# A minibinder against a Mucorineae glutathione transferase

The binder covers a mostly helical surface of a Mucorineae glutathione transferase, with a nonpolar patch flanked by charged residues and a second area that presents arginine, lysine and aromatic side chains.

Target sequence: MDKITLYYFLVANKVTLARGENVKLMLVDAGLDHKYVRVERDEWPNIKGKLQEKGAHSCTLPYIEVDNQRFFKTVPIMRYISTKLDGKYHGSTPEENQLLDVVCEVSDVWFDHLKISFAGSEEVKDNYTNNTLPAQIEMFEKFYADCKGPYLLGEKITYPDFLVYHMIDDGGAREKLKGTAPNLVKFVEAFEERPNIKNYLVSLA

Starting binder, 82 residues: GFNLETAFDNAENFRNFLKQFSPEFLKELHSLFTGDPLDPDRFTRDDFQDFMREVVRDDPDQIEALDRNLDENYDLFMDRVR

Predicted structure:
Amino acid sequence: MDKITLYYFLVANKVTLARGENVKLMLVDAGLDHKYVRVERDEWPNIKGKLQEKGAHSCTLPYIEVDNQRFFKTVPIMRYISTKLDGKYHGSTPEENQLLDVVCEVSDVWFDHLKISFAGSEEVKDNYTNNTLPAQIEMFEKFYADCKGPYLLGEKITYPDFLVYHMIDDGGAREKLKGTAPNLVKFVEAFEERPNIKNYLVSLA
Amino acid sequence: GFNLETAFDNAENFRNFLKQFSPEFLKELHSLFTGDPLDPDRFTRDDFQDFMREVVRDDPDQIEALDRNLDENYDLFMDRVR
């Protein structure tokens, strides 16, 4: 796979954040060389304008650039990368792949609540912590209980696992899994012990 | 408490939704959901509908409430961010 440049916002004083992190984690796990370009919010209108001049019709962050081509939208990017790697992060059947798409959409709903919580009052943040977060943990624990694990489909990691890991970490679920979500605990432990992921996480310390 | 599921059902619920965010944080929320900055001088009703559609996603009850109350909720939103 040729040189990859990943573009995403520098959000809320965090370096590895939100939708960019999902793509970043997959690139790291796959061992793909890449550059990560952080976009300031006031830079984005100019960058978007230039992308539109080159013919892009859906200009969003994150996006990747490979061989002067640009690819947009988080999950479509992750599917593209997986396809270029001979389905490395896909399921084996249409039924499995349909489930992958469902979990991606459900994790996007969790991310929407996190965005609202980030921007909102203490009442909004309390609602997230006390109501939304436990409900999300319960639902994703059920998804991960359907197979022997540690990943969504079992022993093979697939692209939704990167979204779910990110939501557990950024969504504030990590410290709430023990005692209530044993399959998610197993998933997080296995995910973080993947060689390239482990090296990446150590490099952030 | 705060309830996103009913935020668009009527003007009072939408006012309560808006009160949970400063004008600056509403602009931040717009950027997080759409990827674009919000410019109050150029923000149209269609832009508002697109923004709120990102927030409610595919929920048919929320889409219906948003569309039904669009004009009034747009005016309330613009009063908040202007």

The target's nonpolar patch includes Ile116, Phe118 and Ala119, and the second area includes Phe9, Arg41, Trp44 and Lys48. All structures here are modeled, and every effect on binding is a computed estimate that no experiment has checked. Each mutant is made from and compared with the template, the best design so far.

1. What does F33W do in the binder's second helix, where Phe33 rests against the target's Asp112, Lys115 and Ile116? Predicted binding is weaker, and the starting design remains the template. The mutant cannot be placed reliably on the target, so its contacts are unknown. The larger ring may simply not fit.

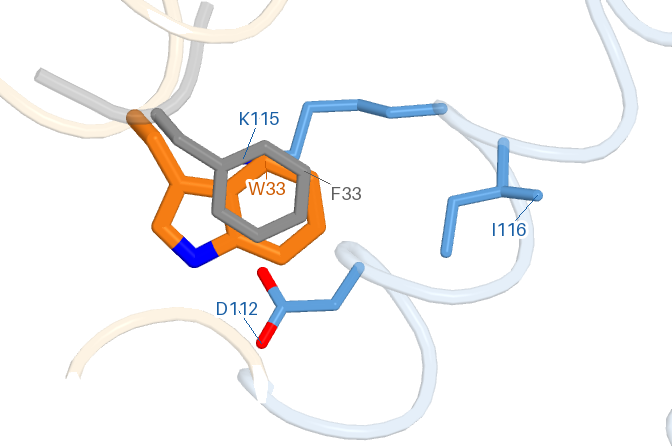
F33W beside the target's Asp112, Lys115 and Ile116, with the old side chain gray, the new one orange and target residues blue. Only one of the repeated predictions is pictured each time, with dashes for its possible hydrogen bonds; the discussion ignores those that don't recur across predictions.

2. Binder loop residue Pro37 touches the target's Pro45, so what follows from P37E? Predicted affinity rises, and this mutant becomes the template. Glu37 lies against the target's Arg41 and Trp44, while binder Ser31 gains contact with target Phe9 and a hydrogen bond to Arg41. A flexible, acidic residue probably suits this basic area better than proline.

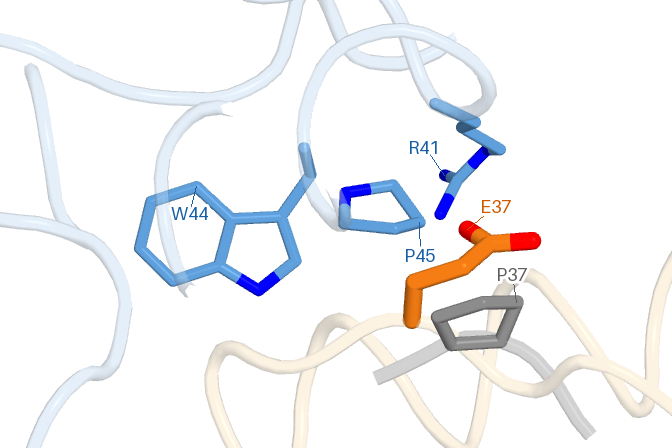
P37E with the target's Arg41, Trp44 and Pro45.

3. How do F25G and S31F act together in the second helix, where Phe25 touches target Phe118 and Ala119, and Ser31 meets target Phe9 and Arg41? Predicted binding is far stronger, and both edits enter the template. Gly25 only grazes Ala119, while Phe31 lies against Phe9 and Arg41. An aromatic ring can pair well with both another ring and arginine's flat, charged group. Removing Phe25 may also ease crowding, and the two contributions cannot be separated.

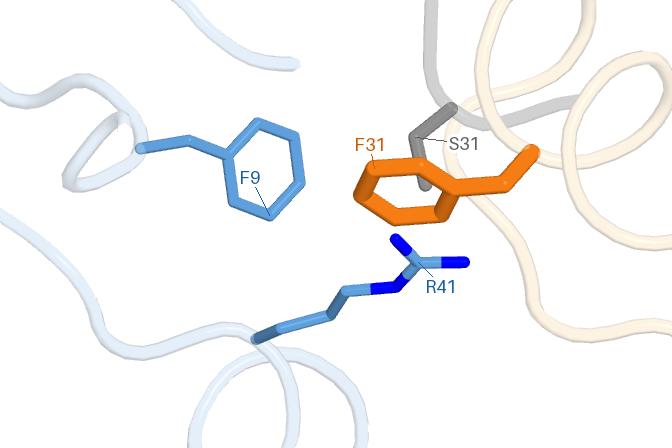
S31F with the target's Phe9 and Arg41.

4. What comes of L29I with V55R, given that Leu29 in the second helix contacts target Ile116 and Ala119, and Val55 in the third just brushes Ile116? Predicted affinity falls sharply, so neither edit is kept. Ile29 retains only Ala119, and Arg55 finds no lasting partner on the target. Branching near the backbone may spoil the fit at 29, or the new charge may sit poorly near the nonpolar patch.

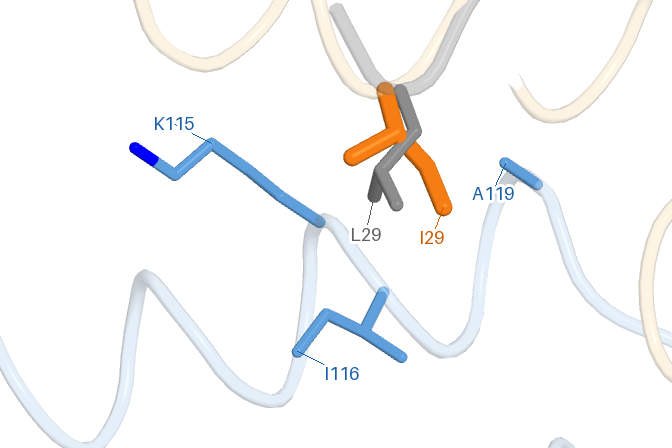
L29I with the target's Lys115, Ile116 and Ala119.

5. With the binder's Phe31 against target Phe9 and Arg41, what is the effect of F31D? The mutant has weaker predicted binding, and the template stands. Asp31 forms a salt bridge with Arg41 but gives up Phe9, and the binder's Glu28 and Glu37 lose their own bridges to Arg41. The added acid seems to compete for an arginine that already has partners, while sacrificing nonpolar contact.

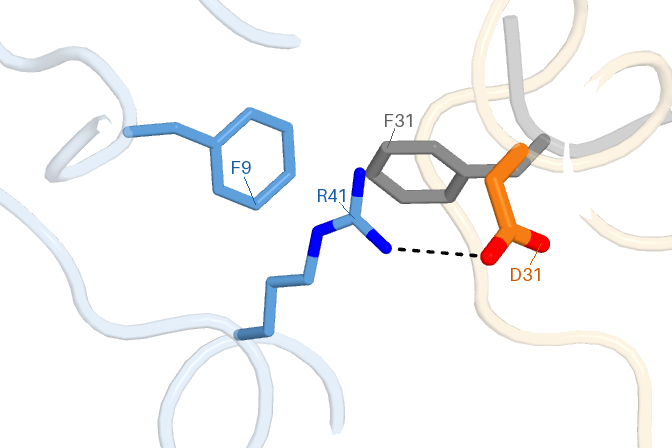
F31D with the target's Phe9 and Arg41.

6. Glu28, in the binder's second helix, forms a salt bridge with target Arg41 and touches target Phe118, so what does E28D do? Predicted affinity is about the same, and Glu28 stays. The shorter Asp28 keeps the bridge but no longer reaches Phe118, suggesting that this particular contact with the ring adds little.

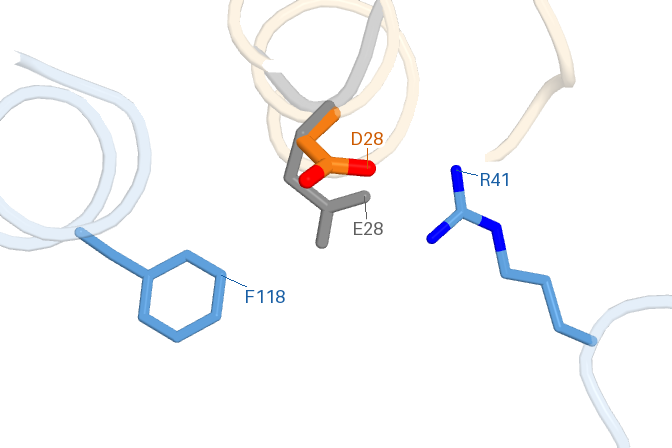
E28D with the target's Arg41 and Phe118.

7. What happens with F21Y, in a binder loop where Phe21 covers the target's Ile116, Ala119 and Gly120? Predicted binding hardly changes, and the template keeps Phe21. Tyr21 still contacts Ala119 and Gly120 and makes a hydrogen bond to the backbone of Ile116. The retained ring probably does much the same job, with the new bond bringing no net gain.

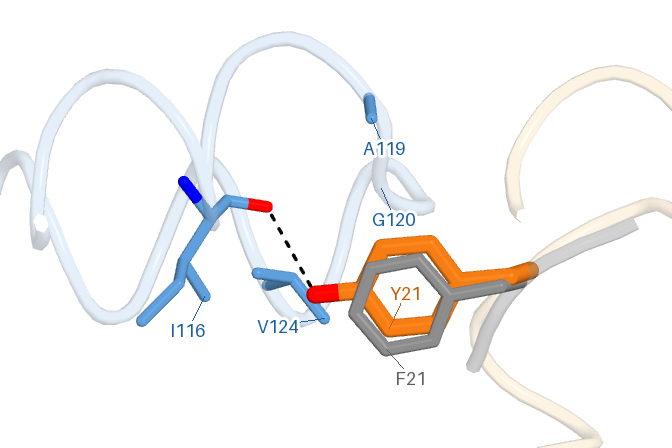
F21Y with the target's Ile116, Ala119, Gly120 and Val124.

8. How does F21L fare with L32F, when Phe21 covers target Ile116, Ala119 and Gly120, and Leu32 in the second helix meets target Lys115 and Phe118? Predicted binding is much weaker, and both edits are dropped. Leu21 loses Ile116, whereas Phe32 keeps its partners and adds Ala119. Poorer coverage of Ile116 or excess bulk at 32 could each be responsible.

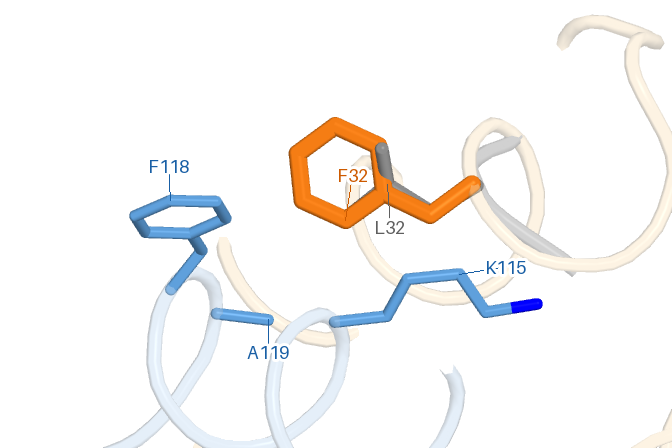
L32F with the target's Lys115, Phe118 and Ala119.

9. What if F21Q replaces that same ring while D36E lengthens the binder loop's Asp36, a salt-bridge partner of target Lys48? Predicted affinity falls steeply, leaving the template as it is. Gln21 only skims target Ile116, Ala119 and Gly120, and binder Gln20 loses side-chain hydrogen bonds to target Ser121 and Glu123. Glu36 keeps the bridge and adds a hydrogen bond to target Trp44. The missing ring is the likelier cause, though the edits are not tested apart.

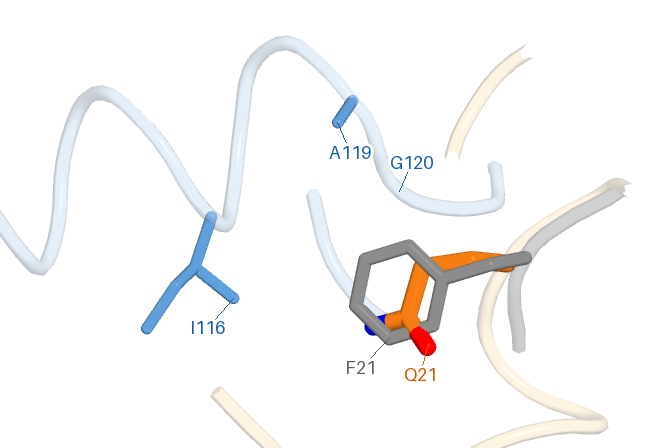
F21Q with the target's Ile116, Ala119 and Gly120.

10. What does E28T do, replacing the binder glutamate that meets target Arg41 and Phe118? Predicted affinity holds roughly level, and the edit is not adopted. Thr28 has no salt bridge but rests against target Phe118 and Ala119. The bridge may be dispensable, or the nonpolar contact may make up for it.

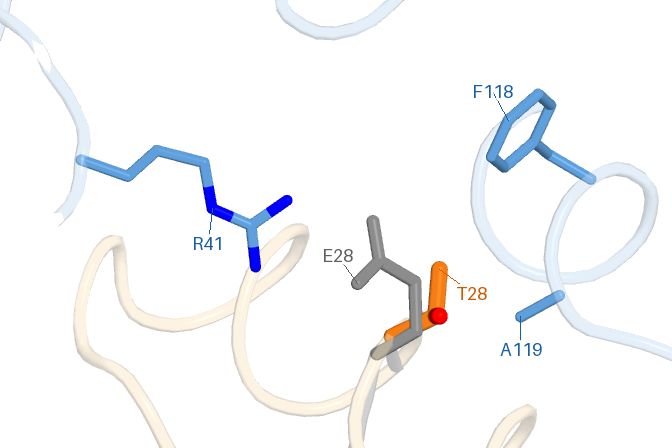
E28T with the target's Arg41, Phe118 and Ala119.

11. How do R57E and D58N affect a binder loop where Arg57 touches target Asp108 and forms a salt bridge with target Asp112, while Asp58 has no consistent partner? Predicted binding is essentially unchanged, and the template stays. Glu57 sits near the like charge of Asp112, and Asn58 touches target Val109. The bridge may be worth little, as is common for exposed ion pairs, or the edits may offset each other.

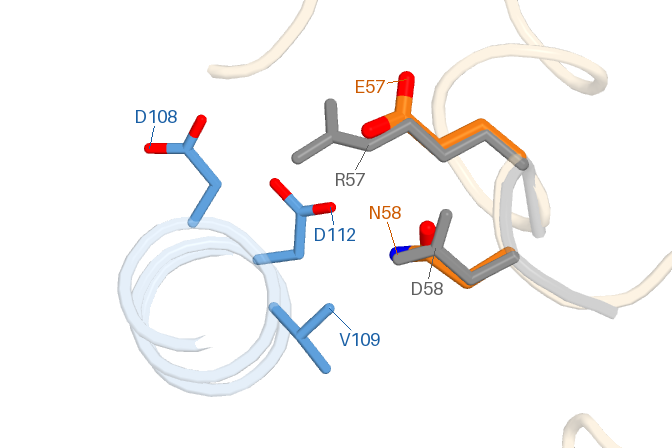
R57E and D58N with the target's Asp108, Val109 and Asp112.

12. What results from F21L with F33R, when both original rings touch target Ile116 and Phe33 also meets target Asp112 and Lys115? Predicted affinity falls a long way, and neither edit is retained. Leu21 contacts only target Ala119. Arg33 forms a salt bridge with Asp112 but brings its charge close to Lys115. Both positions lose Ile116, which, along with charge repulsion, plausibly explains the decline.

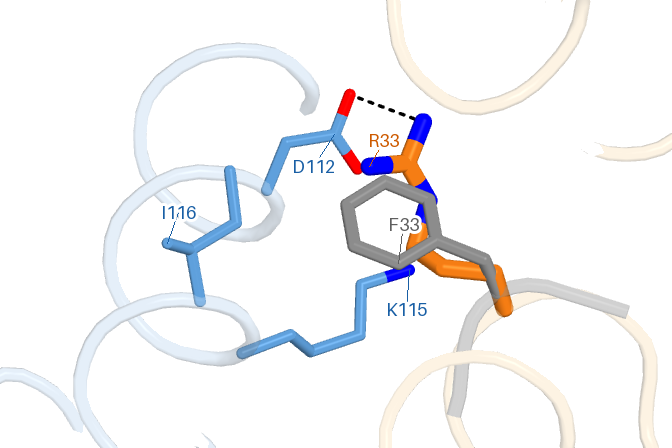
F33R with the target's Asp112, Lys115 and Ile116.

13. Binder Asp58 makes no lasting contact with the target, so what does D58V do? Predicted binding stays about level, and Asp58 remains. Val58 lies against the target's Asp112, His113 and Ile116, and binder Phe2 gains contacts with target Glu123 and Asn127. The added contacts do not explain the flat result.

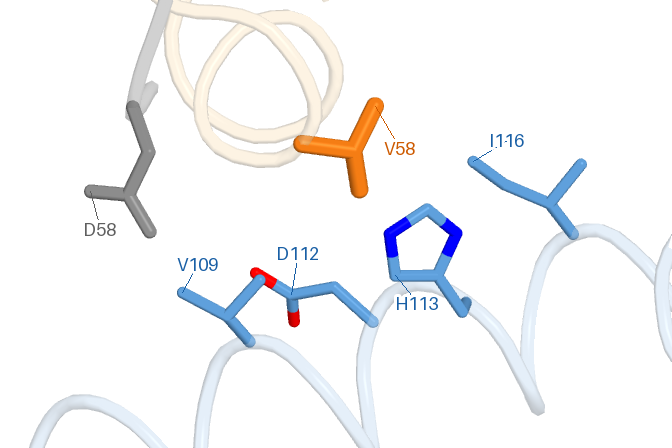
D58V with the target's Val109, Asp112, His113 and Ile116, the old binder superimposed on the new pose.

14. What about G1R at the binder's amino terminus, where Gly1 only brushes target Glu123? There is no appreciable change in predicted affinity, and the template keeps Gly1. The binder's Arg1 and Phe2 both make backbone hydrogen bonds to Glu123. The arginine side chain forms no salt bridge, which may be why it adds little.

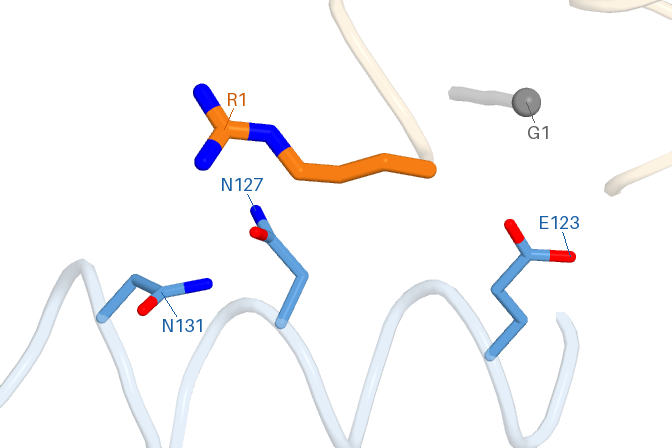
G1R with the target's Glu123, Asn127 and Asn131.

15. How does a mutant with F21H and F31E behave, given that Phe21 covers target Ile116, Ala119 and Gly120, and Phe31 meets target Phe9 and Arg41? Its predicted binding is far weaker, and it is set aside. His21 scarcely reaches the old partners. Glu31 loses Phe9 and bridges to Arg41, while binder Glu28 and Glu37 lose their bridges, just as with F31D. Lost nonpolar contact at either position could contribute.

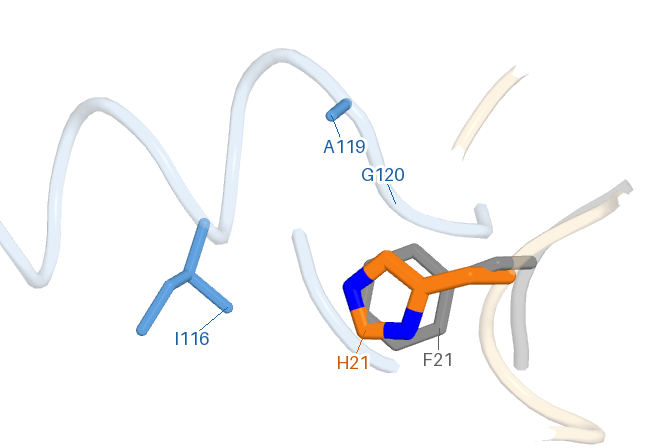
F21H with the target's Ile116, Ala119 and Gly120.

16. What do Q20Y and D59M do, when Gln20 in the first helix hydrogen-bonds to target Ser121 and Glu123 and touches Val124, and binder loop residue Asp59 has no regular target contact? Predicted affinity rises, making this mutant the template. Tyr20 holds Ser121 through backbone hydrogen bonds and lies against Glu123 and Val124, while Met59 still has no regular partner. The broad ring is a plausible source of the gain, but removing an acid at 59 may also help.

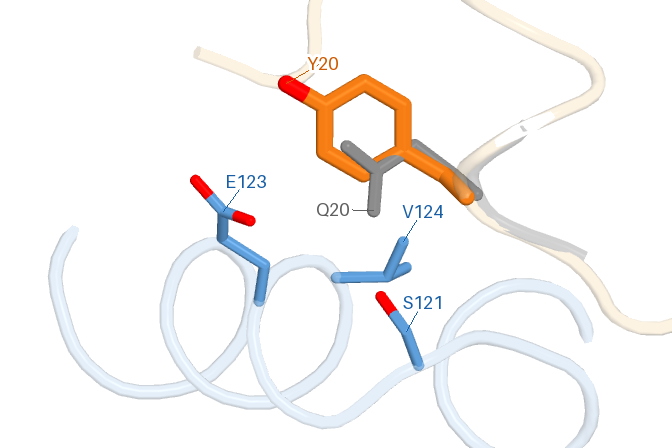
Q20Y with the target's Ser121, Glu123 and Val124.

This last template is the best design overall. It carries Q20Y, F25G, S31F, P37E and D59M, and its predicted binding is far stronger than that of the starting binder.

Final sequence: GFNLETAFDNAENFRNFLKYFSPEGLKELHFLFTGDELDPDRFTRDDFQDFMREVVRDMPDQIEALDRNLDENYDLFMDRVR

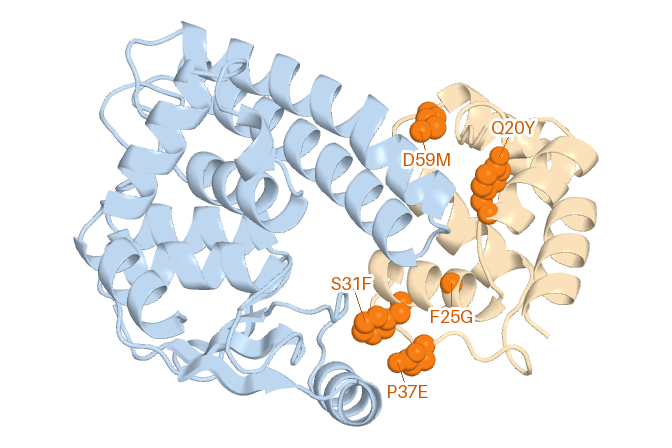
The whole final complex, with the target pale blue, the binder pale orange and side chains that differ from the start as orange spheres.

The predictions favor a binder that covers the target's surface from Lys115 to Gly120 with well-fitted nonpolar side chains: phenylalanine or tyrosine at binder position 21, leucines at 29 and 32, and phenylalanine at 33. Tryptophan at 33 is disfavored on its own. Leucine, glutamine or histidine at 21, isoleucine at 29, phenylalanine at 32 and arginine at 33 or 55 also look worth avoiding, though that evidence comes from paired edits. Glycine at 25 and tyrosine at 20, beside the target's Ser121 and Val124, are likewise favored only as members of pairs.

Around the target's Phe9 and Arg41, the predictions favor an aromatic ring over an acid at binder position 31, and glutamate at 37, while binder Asp36 pairs with target Lys48. Binder positions 1, 28, 57 and 58 tolerate the changes tried. Overall, the modeled interface appears to depend most on nonpolar fit, and a new salt bridge is a poor trade for a well-placed ring.